# Fitting a nanobody to a tail fiber assembly protein

The surface this nanobody covers on its target, a tail fiber assembly protein from Enterobacteriaceae, is made of short stretches of strand, the loops around them and a little helix. Hydrophobic side chains lie there alongside acidic and other polar ones.

Target sequence: MDNKMLTLKNLTRYTPETYISGVIYLRDDEGNDWYESQKLFREDTWKIVYGDDGIICSCAKDVSMLYPVDMSVTEVEALPAGFDADLTWRFDGTSIVKIPQQSV

Starting nanobody: QVQLQESGGGLVQPGGSLRLSCAASGSISNILLKGWYRQTPGNQRELVATILSSGSTNYADSLKGRFTISRENAENTVYLQMNSLKPEDTAIYYCKYIEKISIFWRLPYWGQGTQVTVSS

The predicted pose of the binder on its target:
Amino acid sequence: MDNKMLTLKNLTRYTPETYISGVIYLRDDEGNDWYESQKLFREDTWKIVYGDDGIICSCAKDVSMLYPVDMSVTEVEALPAGFDADLTWRFDGTSIVKIPQQSV
Amino acid sequence: QVQLQESGGGLVQPGGSLRLSCAASGSISNILLKGWYRQTPGNQRELVATILSSGSTNYADSLKGRFTISRENAENTVYLQMNSLKPEDTAIYYCKYIEKISIFWRLPYWGQGTQVTVSS
Repeated sequence: MDNKMLTLKNLTRYTPETYISGVIYLRDDEGNDWYESQKLFREDTWKIVYGDDGIICSCAKDVSMLYPVDMSVTEVEALPAGFDADLTWRFDGTSIVKIPQQSV
Repeated sequence: QVQLQESGGGLVQPGGSLRLSCAASGSISNILLKGWYRQTPGNQRELVATILSSGSTNYADSLKGRFTISRENAENTVYLQMNSLKPEDTAIYYCKYIEKISIFWRLPYWGQGTQVTVSS
């Protein structure tokens, strides 16, 4: 198993024992804090934010730019050609795949 | 603050039709995605259909041709027209919206669900 690809599942709001008023705090399903976990991501990977259905809602190389409220974050080494966080791509647990679209 | 409310569920005979509606209460703007999901006891929510702000749609393969998603932009409303209903379509149907808060912040909203029962 390749240990270098980090995933945080289902980041939801919580109130830590020590907090700054007005800051949104998140933790994943295992209780890992979002801000503390950011340092565990590699700098050279893309971080994708996706919901339970896998629809990718945002993406950045700098993980600190992301706000994954009620979503998951996974790092990947590369993006498919033509990728954009335009809700037409999903993460299937392994790969980023195109969502079939019918014309407008 | 924002709540999604589904309506239009109920009991229907096989072969029948239902039209589900979902409306947002509260202040919500710049909605990028509206969708419908369904869930049976003991199973994960599954995709039914989505519609993007561009008008592009996506349907679960098994439901294509029987269900149609549509929207009303002025009312922040999404609809699901369900035709040729089968007992297998019995489920709780949930609406979902994704709002753009900023370039990197998308906020999902889920409705409370509406029961659809297709009697044998």

Every complex described here is a computed model, and every binding outcome is a prediction drawn from those models. Residues are numbered sequentially along each chain, not by an antibody scheme.

At the start, the binder's CDR3 residues Phe104 to Pro108 lie across target Ile24, Cys57, Met65, Tyr67, Val69 and Met71. Binder Tyr37 and Lys96 engage target Asp53, binder Leu32, Leu33 and Leu52 gather around target Leu87, and CDR2 follows the target's C-terminal tail. Each mutant is made from the baseline, meaning the best design so far, and compared with it.

1. Q: How does Ile98Tyr, in CDR3, compare with the baseline? A: It probably underperforms it by a wide margin. Binder Ile98 only grazes target Cys57, and with tyrosine there the nanobody can no longer be placed reliably on the target. The larger ring may be hard to accommodate with the rest of the loop as it stands.

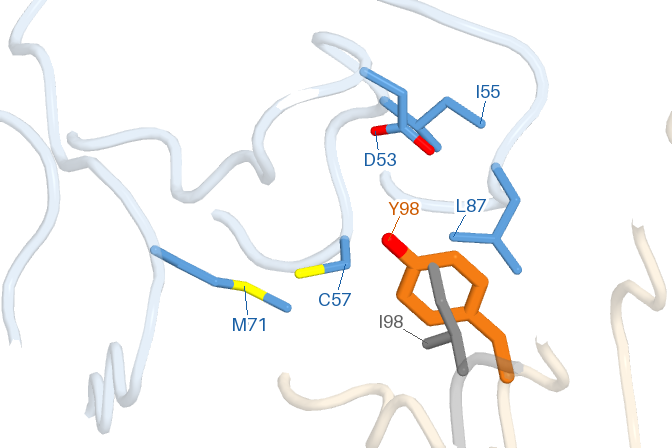
Ile98Tyr is shown with the old side chain in gray, the new one in orange, and target Asp53, Ile55, Cys57, Met71 and Leu87 in blue. These views use one predicted model apiece and draw its polar contacts as dashes; the discussion ignores those that don't recur across predictions.

2. Q: Is binding increased, decreased or unchanged by Lys96Gln with Phe104Leu, both in CDR3? A: Sharply decreased, the prediction says. In the baseline, Lys96 forms a salt bridge with target Asp53, while Phe104 rests on target Met65 and has a backbone hydrogen bond to target Ser58. Glutamine removes the charge and leucine the aromatic face. Either loss could explain why no dependable binding mode emerges.

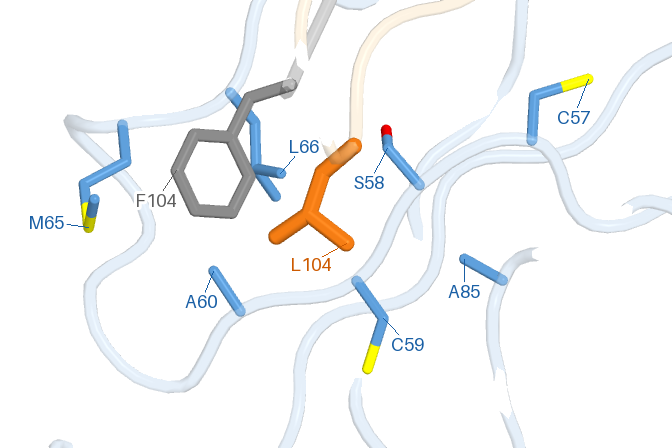
Phe104Leu is laid onto the baseline's pose beside target Ser58, Ala60 and Met65.

3. Q: Does Leu33Met with Ile98Tyr represent an improvement in binding? A: No, it is a large predicted regression. Binder Leu33, in CDR1, normally leans against target Leu87, and methionine offers a more flexible hydrophobic chain. The mutant's position on the target is uncertain, and since Ile98Tyr fares badly alone, we learn little about the methionine.

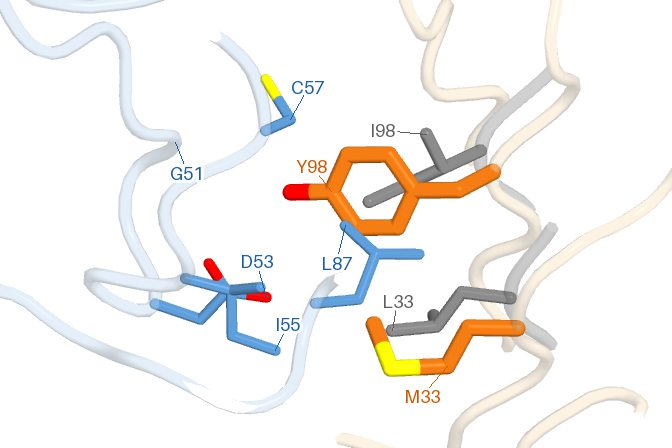
Ile98Tyr and Leu33Met appear with target Asp53, Ile55, Cys57 and Leu87.

4. Q: Do Asn58Thr, Ile98Val and Trp105Met together compromise binding? A: Yes, modelled binding is badly compromised. Binder Asn58, in CDR2, touches target Ile99, and binder Trp105 spreads across target Ile24, Tyr67 and Val69. All three replacements are smaller, and no convincing complex results. Losing the broad indole ring is a plausible cause, but its effect cannot be separated from the others.

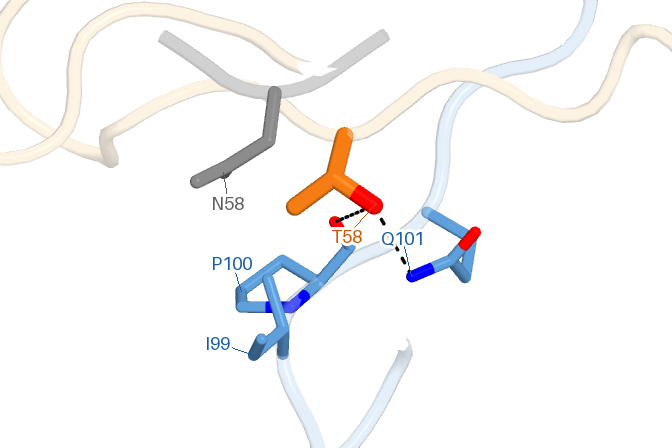
Asn58Thr is drawn next to target Ile99, Pro100 and Gln101.

5. Q: How does Leu32Phe, in CDR1, measure up to the baseline? A: It is expected to fall far short. Binder Leu32 sits against target Leu87, and this one substitution leaves the nanobody without a trustworthy placement. Both side chains are hydrophobic, so the likely problem is shape: a flat, rigid ring may not fit where an aliphatic chain does.

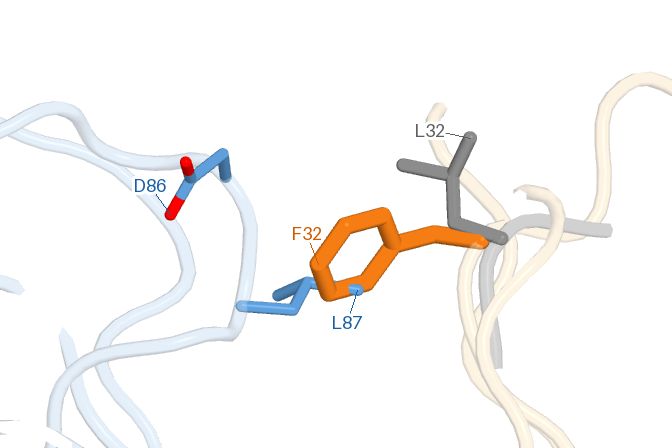
Leu32Phe is overlaid on the baseline's pose near target Asp86 and Leu87.

6. Q: Do Asn58Met and Phe104Ile raise binding, lower it or leave it alone? A: They lower predicted binding greatly. Methionine replaces the binder's polar amide beside target Ile99, and isoleucine replaces its ring on target Met65. The modelled arrangement is too doubtful to read contacts from. Both mutants with an aliphatic residue at binder position 104 fare poorly, which hints at a preference for a ring, though neither tests it alone.

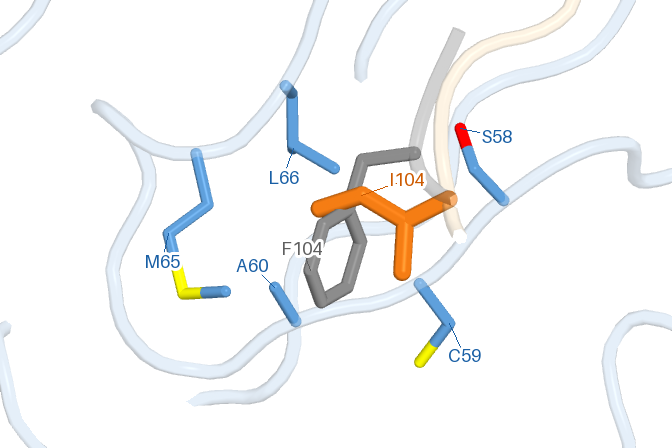
Phe104Ile is seen with target Ser58, Ala60, Met65 and Leu66.

7. Q: Is Leu107Tyr, in CDR3, an improvement? A: Yes, a predicted improvement. Binder Leu107 contacts only target Val69. Tyrosine keeps that contact and extends to target Asp70, lying against it and forming a hydrogen bond. A ring tipped with a hydroxyl seems well suited to a spot where a hydrophobic residue adjoins an acidic one. Leu107Tyr joins the baseline.

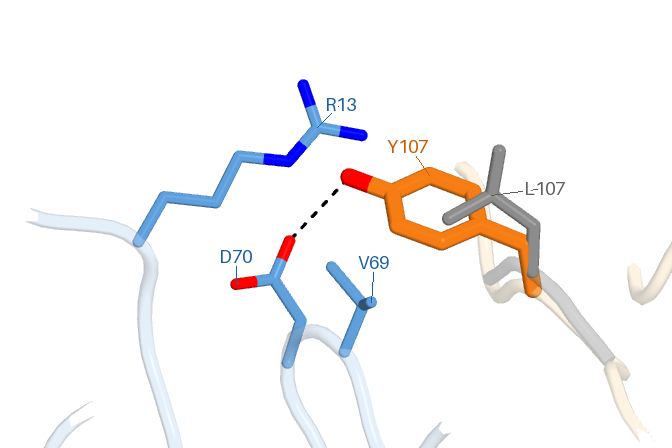
Leu107Tyr is shown beside target Arg13, Val69 and Asp70.

8. Q: Does combining Leu32Trp, Lys96Arg and Phe104Trp harm binding? A: Yes, severely, according to the prediction. The binder residues facing target Leu87, Asp53 and Met65 all grow, and no credible complex is found. Arginine keeps the positive charge but alters its reach and shape. Trp32 is a reasonable suspect, given the result with phenylalanine there, but any of the three could contribute.

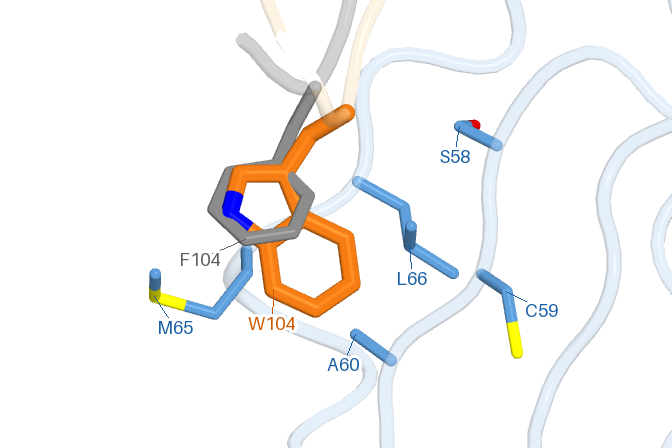
Phe104Trp is placed on the baseline's pose with target Ser58, Ala60 and Met65.

9. Q: How does Pro108Tyr, in CDR3, fare against the baseline? A: It probably does much worse. Binder Pro108 rests on target Met71. Tyrosine keeps that contact, reaches target Gly51 and Cys57, and hydrogen-bonds to target Asp53 and the Gly51 backbone. Binder Arg106 also gains a bond to the backbone of target Cys57. However, binder Tyr107 loses its hold on target Val69 and Asp70, a cost that appears to outweigh the gains.

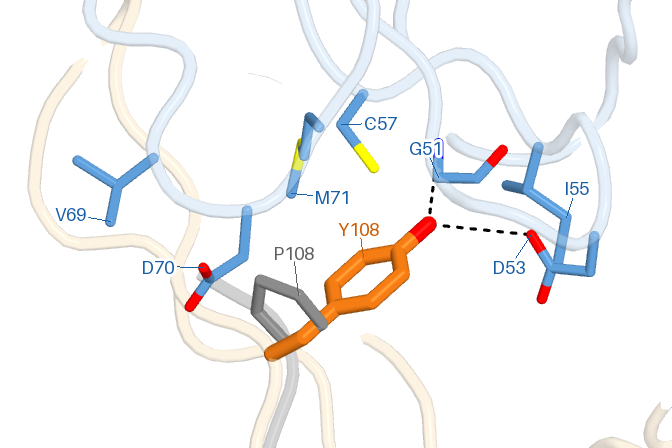
Pro108Tyr is drawn among target Gly51, Asp53, Cys57, Asp70 and Met71.

10. Q: With Tyr107 in the binder, is binding increased, decreased or unchanged by Ile98Tyr? A: Greatly decreased in the model. Binder Ile98 now brushes target Cys57 and Leu87, and its replacement again leaves the binding mode unresolved. Such light contacts do not explain so large an effect, but they warn that a loosely engaged residue is not necessarily free to change.

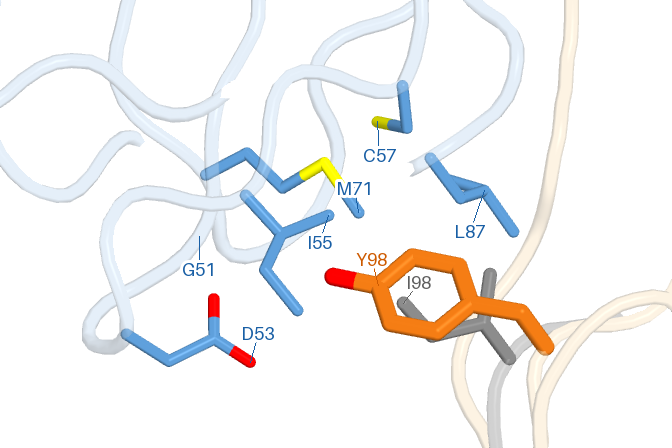
Ile98Tyr appears among target Gly51, Asp53, Ile55, Cys57, Met71 and Leu87.

11. Q: Do Thr57Trp, Lys96His and Trp105Glu improve binding? A: No, a steep regression is predicted, with no reliable fit to the target. Binder Thr57 pairs its backbone with that of target Gln102, and tryptophan adds much bulk there. Histidine, mostly neutral, is a poor stand-in for the lysine at target Asp53. Glutamate brings a charge to the hydrophobic patch of target Ile24, Tyr67 and Val69. Each is a possible cause.

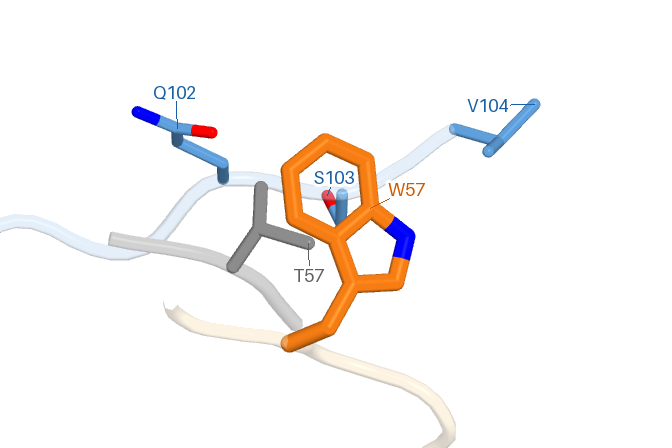
Thr57Trp is shown alongside target Gln102, Ser103 and Val104.

12. Q: Is binding compromised by Trp105Ser with Tyr107Leu? A: Yes, it is expected to be far weaker. Serine still touches target Tyr67 but no longer reaches target Ile24 or Val69. The restored leucine keeps target Val69 and gives up Asp70. Binder Phe104 recovers its backbone hydrogen bond to target Ser58, which the current baseline lacks, but that is apparently little compensation for the lost packing and the lost bond to Asp70.

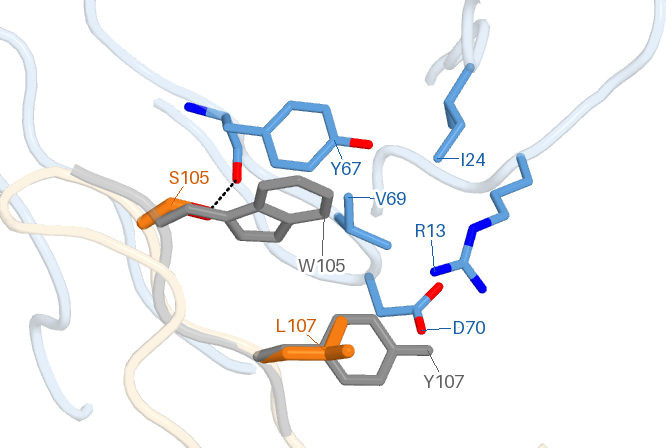
Trp105Ser and Tyr107Leu are seen with target Ile24, Tyr67, Val69 and Asp70.

13. Q: How do Leu32Met and Phe104Tyr together compare with the baseline? A: They probably outperform it. Methionine, flexible and nonaromatic, preserves the contact with target Leu87. Tyrosine keeps a ring on target Met65, adds target Ala60 and makes the backbone hydrogen bond to target Ser58. Binder Ile98 also settles more closely against target Leu87. The new contacts point toward Tyr104, but the credit cannot be divided. Both substitutions enter the baseline.

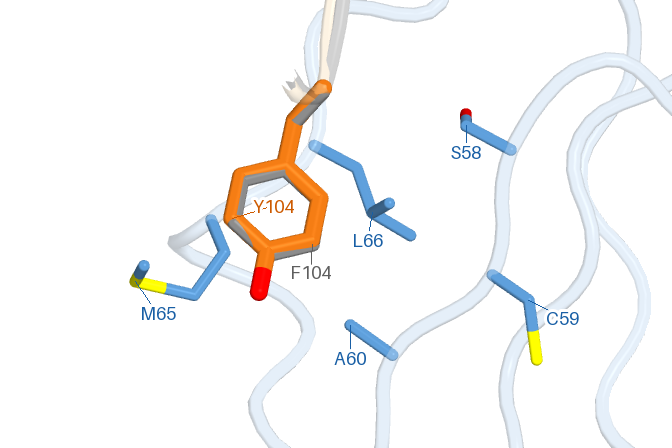
Phe104Tyr is drawn beside target Ser58, Ala60 and Met65.

14. Q: On this baseline, does Pro108Tyr make binding stronger, weaker or no different? A: Much weaker, as computed. Where proline meets only target Met71, tyrosine also meets target Gly51 and Cys57 and bonds to the Gly51 backbone. Once more binder Tyr107 loses its packing and hydrogen bond with target Asp70. In this setting, the new ring seems to find its place at its neighbor's expense.

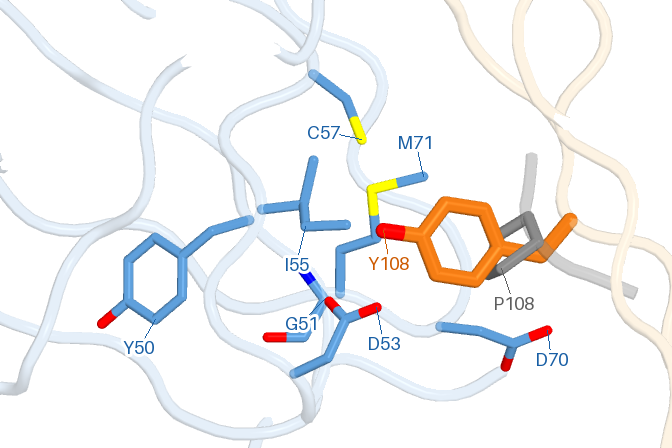
Pro108Tyr is shown with target Gly51, Cys57, Asp70 and Met71.

15. Q: Does the mutant with Thr57Ser, Ile98Met and Arg106Ile bind better? A: No, it is predicted to bind worse. Binder Ser57 keeps the backbone pairing with target Gln102, and binder Ile106 still lies on target Cys57. Binder Met98, though, leaves target Leu87 and only skims Cys57 and Met71. Binder Tyr104 gains contact with target Leu66 but drops its bond to target Ser58. Those losses may account for the decline.

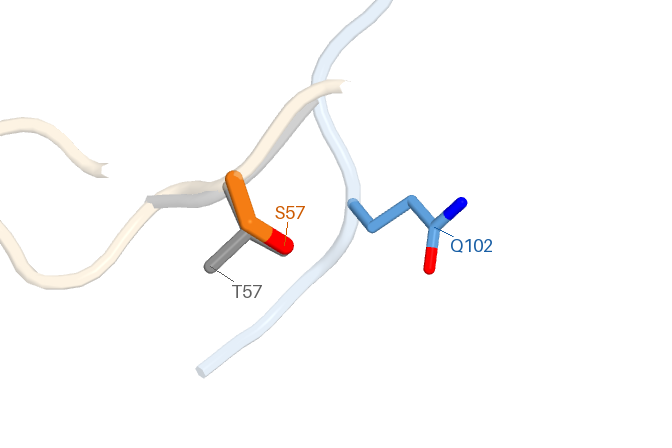
Thr57Ser appears next to target Gln102.

16. Q: Do Met32Leu, Ile98Tyr and Pro108Tyr together compromise binding? A: They don't; they are predicted to strengthen it. Binder Leu32 touches target Leu87 as methionine does. Binder Tyr98 keeps Leu87 too, spreads over target Asp53, Ile55, Cys57 and Met71, and hydrogen-bonds to Asp53. Binder Tyr108 keeps target Met71, adds Gly51, Asp52 and Asp70, and bonds to the Asp70 backbone, while binder Tyr107 holds its contacts. Target Asp52 gains a salt bridge from binder Lys96 and a hydrogen bond and packing from framework Trp110, although binder Leu52 leaves target Leu87. The two new tyrosines, each harmful alone, plausibly cooperate: with Tyr98 on target Cys57, Tyr108 lies toward target Asp70 instead. A role for Met32Leu cannot be excluded. All three substitutions are carried forward.

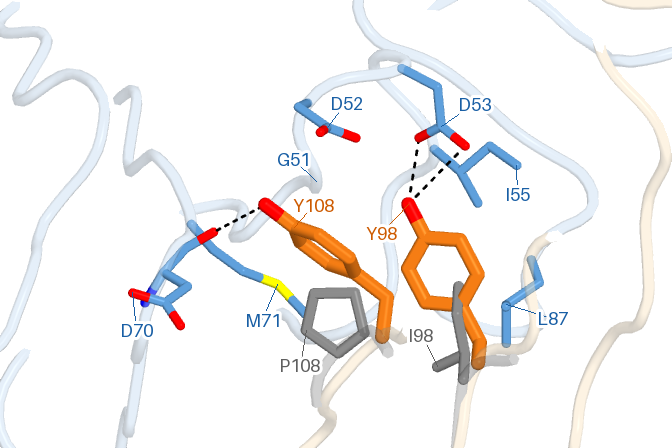
Ile98Tyr and Pro108Tyr are drawn with target Gly51, Asp52, Asp53, Ile55, Asp70, Met71 and Leu87.

17. Q: How does Tyr98Lys with Trp105Phe stand against the baseline? A: It probably falls far below it, and no clear binding mode remains. Lysine could in principle pair with target Asp53, but it lacks the ring that covers target Ile55, Cys57, Met71 and Leu87. Phenylalanine offers less surface than tryptophan to target Ile24, Tyr67 and Val69. Either or both may be responsible.

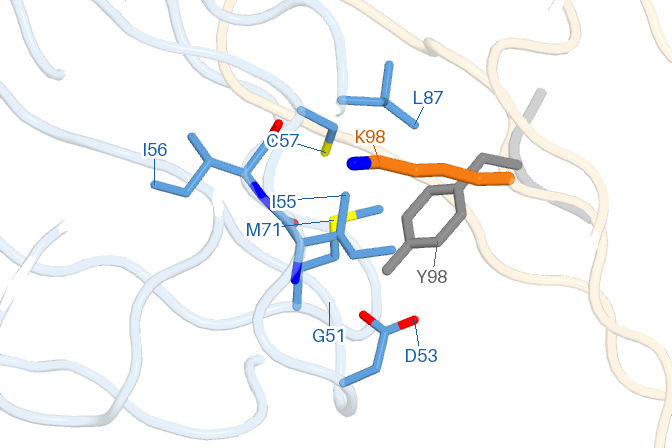
Tyr98Lys is laid onto the baseline's pose among target Asp53, Ile55, Cys57, Met71 and Leu87.

The best design overall is mutant 16, which has a confidently modelled interface and is predicted to bind far better than the starting nanobody. It carries Ile98Tyr, Phe104Tyr, Leu107Tyr and Pro108Tyr, all in CDR3, with position 32 back to leucine.

Final nanobody: QVQLQESGGGLVQPGGSLRLSCAASGSISNILLKGWYRQTPGNQRELVATILSSGSTNYADSLKGRFTISRENAENTVYLQMNSLKPEDTAIYYCKYYEKISIYWRYYYWGQGTQVTVSS

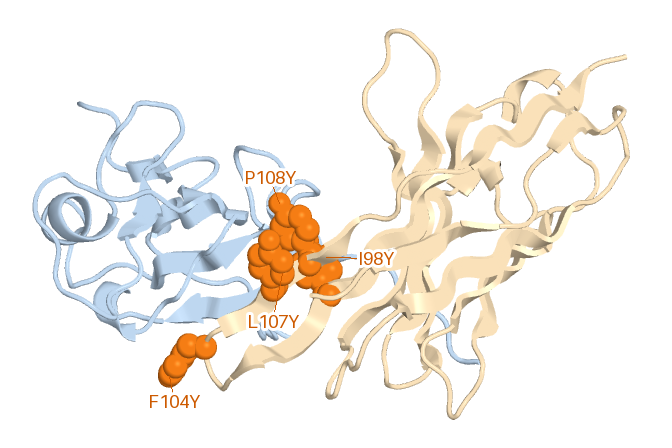
The whole final complex shows the target in pale blue and the binder in pale orange, with side chains that differ from the start as orange spheres.

What does this target want from a binder? The predictions favor an aromatic CDR3 that covers hydrophobic surface and hydrogen-bonds to the nearby aspartates. Binder Trp105 spans target Ile24, Tyr67 and Val69, binder Tyr104 covers target Met65, and binder Tyr107 links target Val69 with Asp70. Tyrosines at binder positions 98 and 108 are favored as a pair around target Met71. Supporting these are a lysine at binder position 96 for target Asp52 and Asp53, framework Tyr37 and Trp110 on the same acidic loop, nonaromatic hydrophobic residues at binder positions 32 and 33 for target Leu87, and a CDR2 backbone paired with target Gln102.

The predictions disfavor a ring at binder position 32, tyrosine at 98 or 108 without its partner, and new contacts that pull binder Tyr107 off target Asp70. Every mutant that replaces binder Lys96 or Trp105, or removes the ring at 104, also fares much worse. Those substitutions always come with others, so keeping these side chains is the cautious choice, though their individual worth is untested.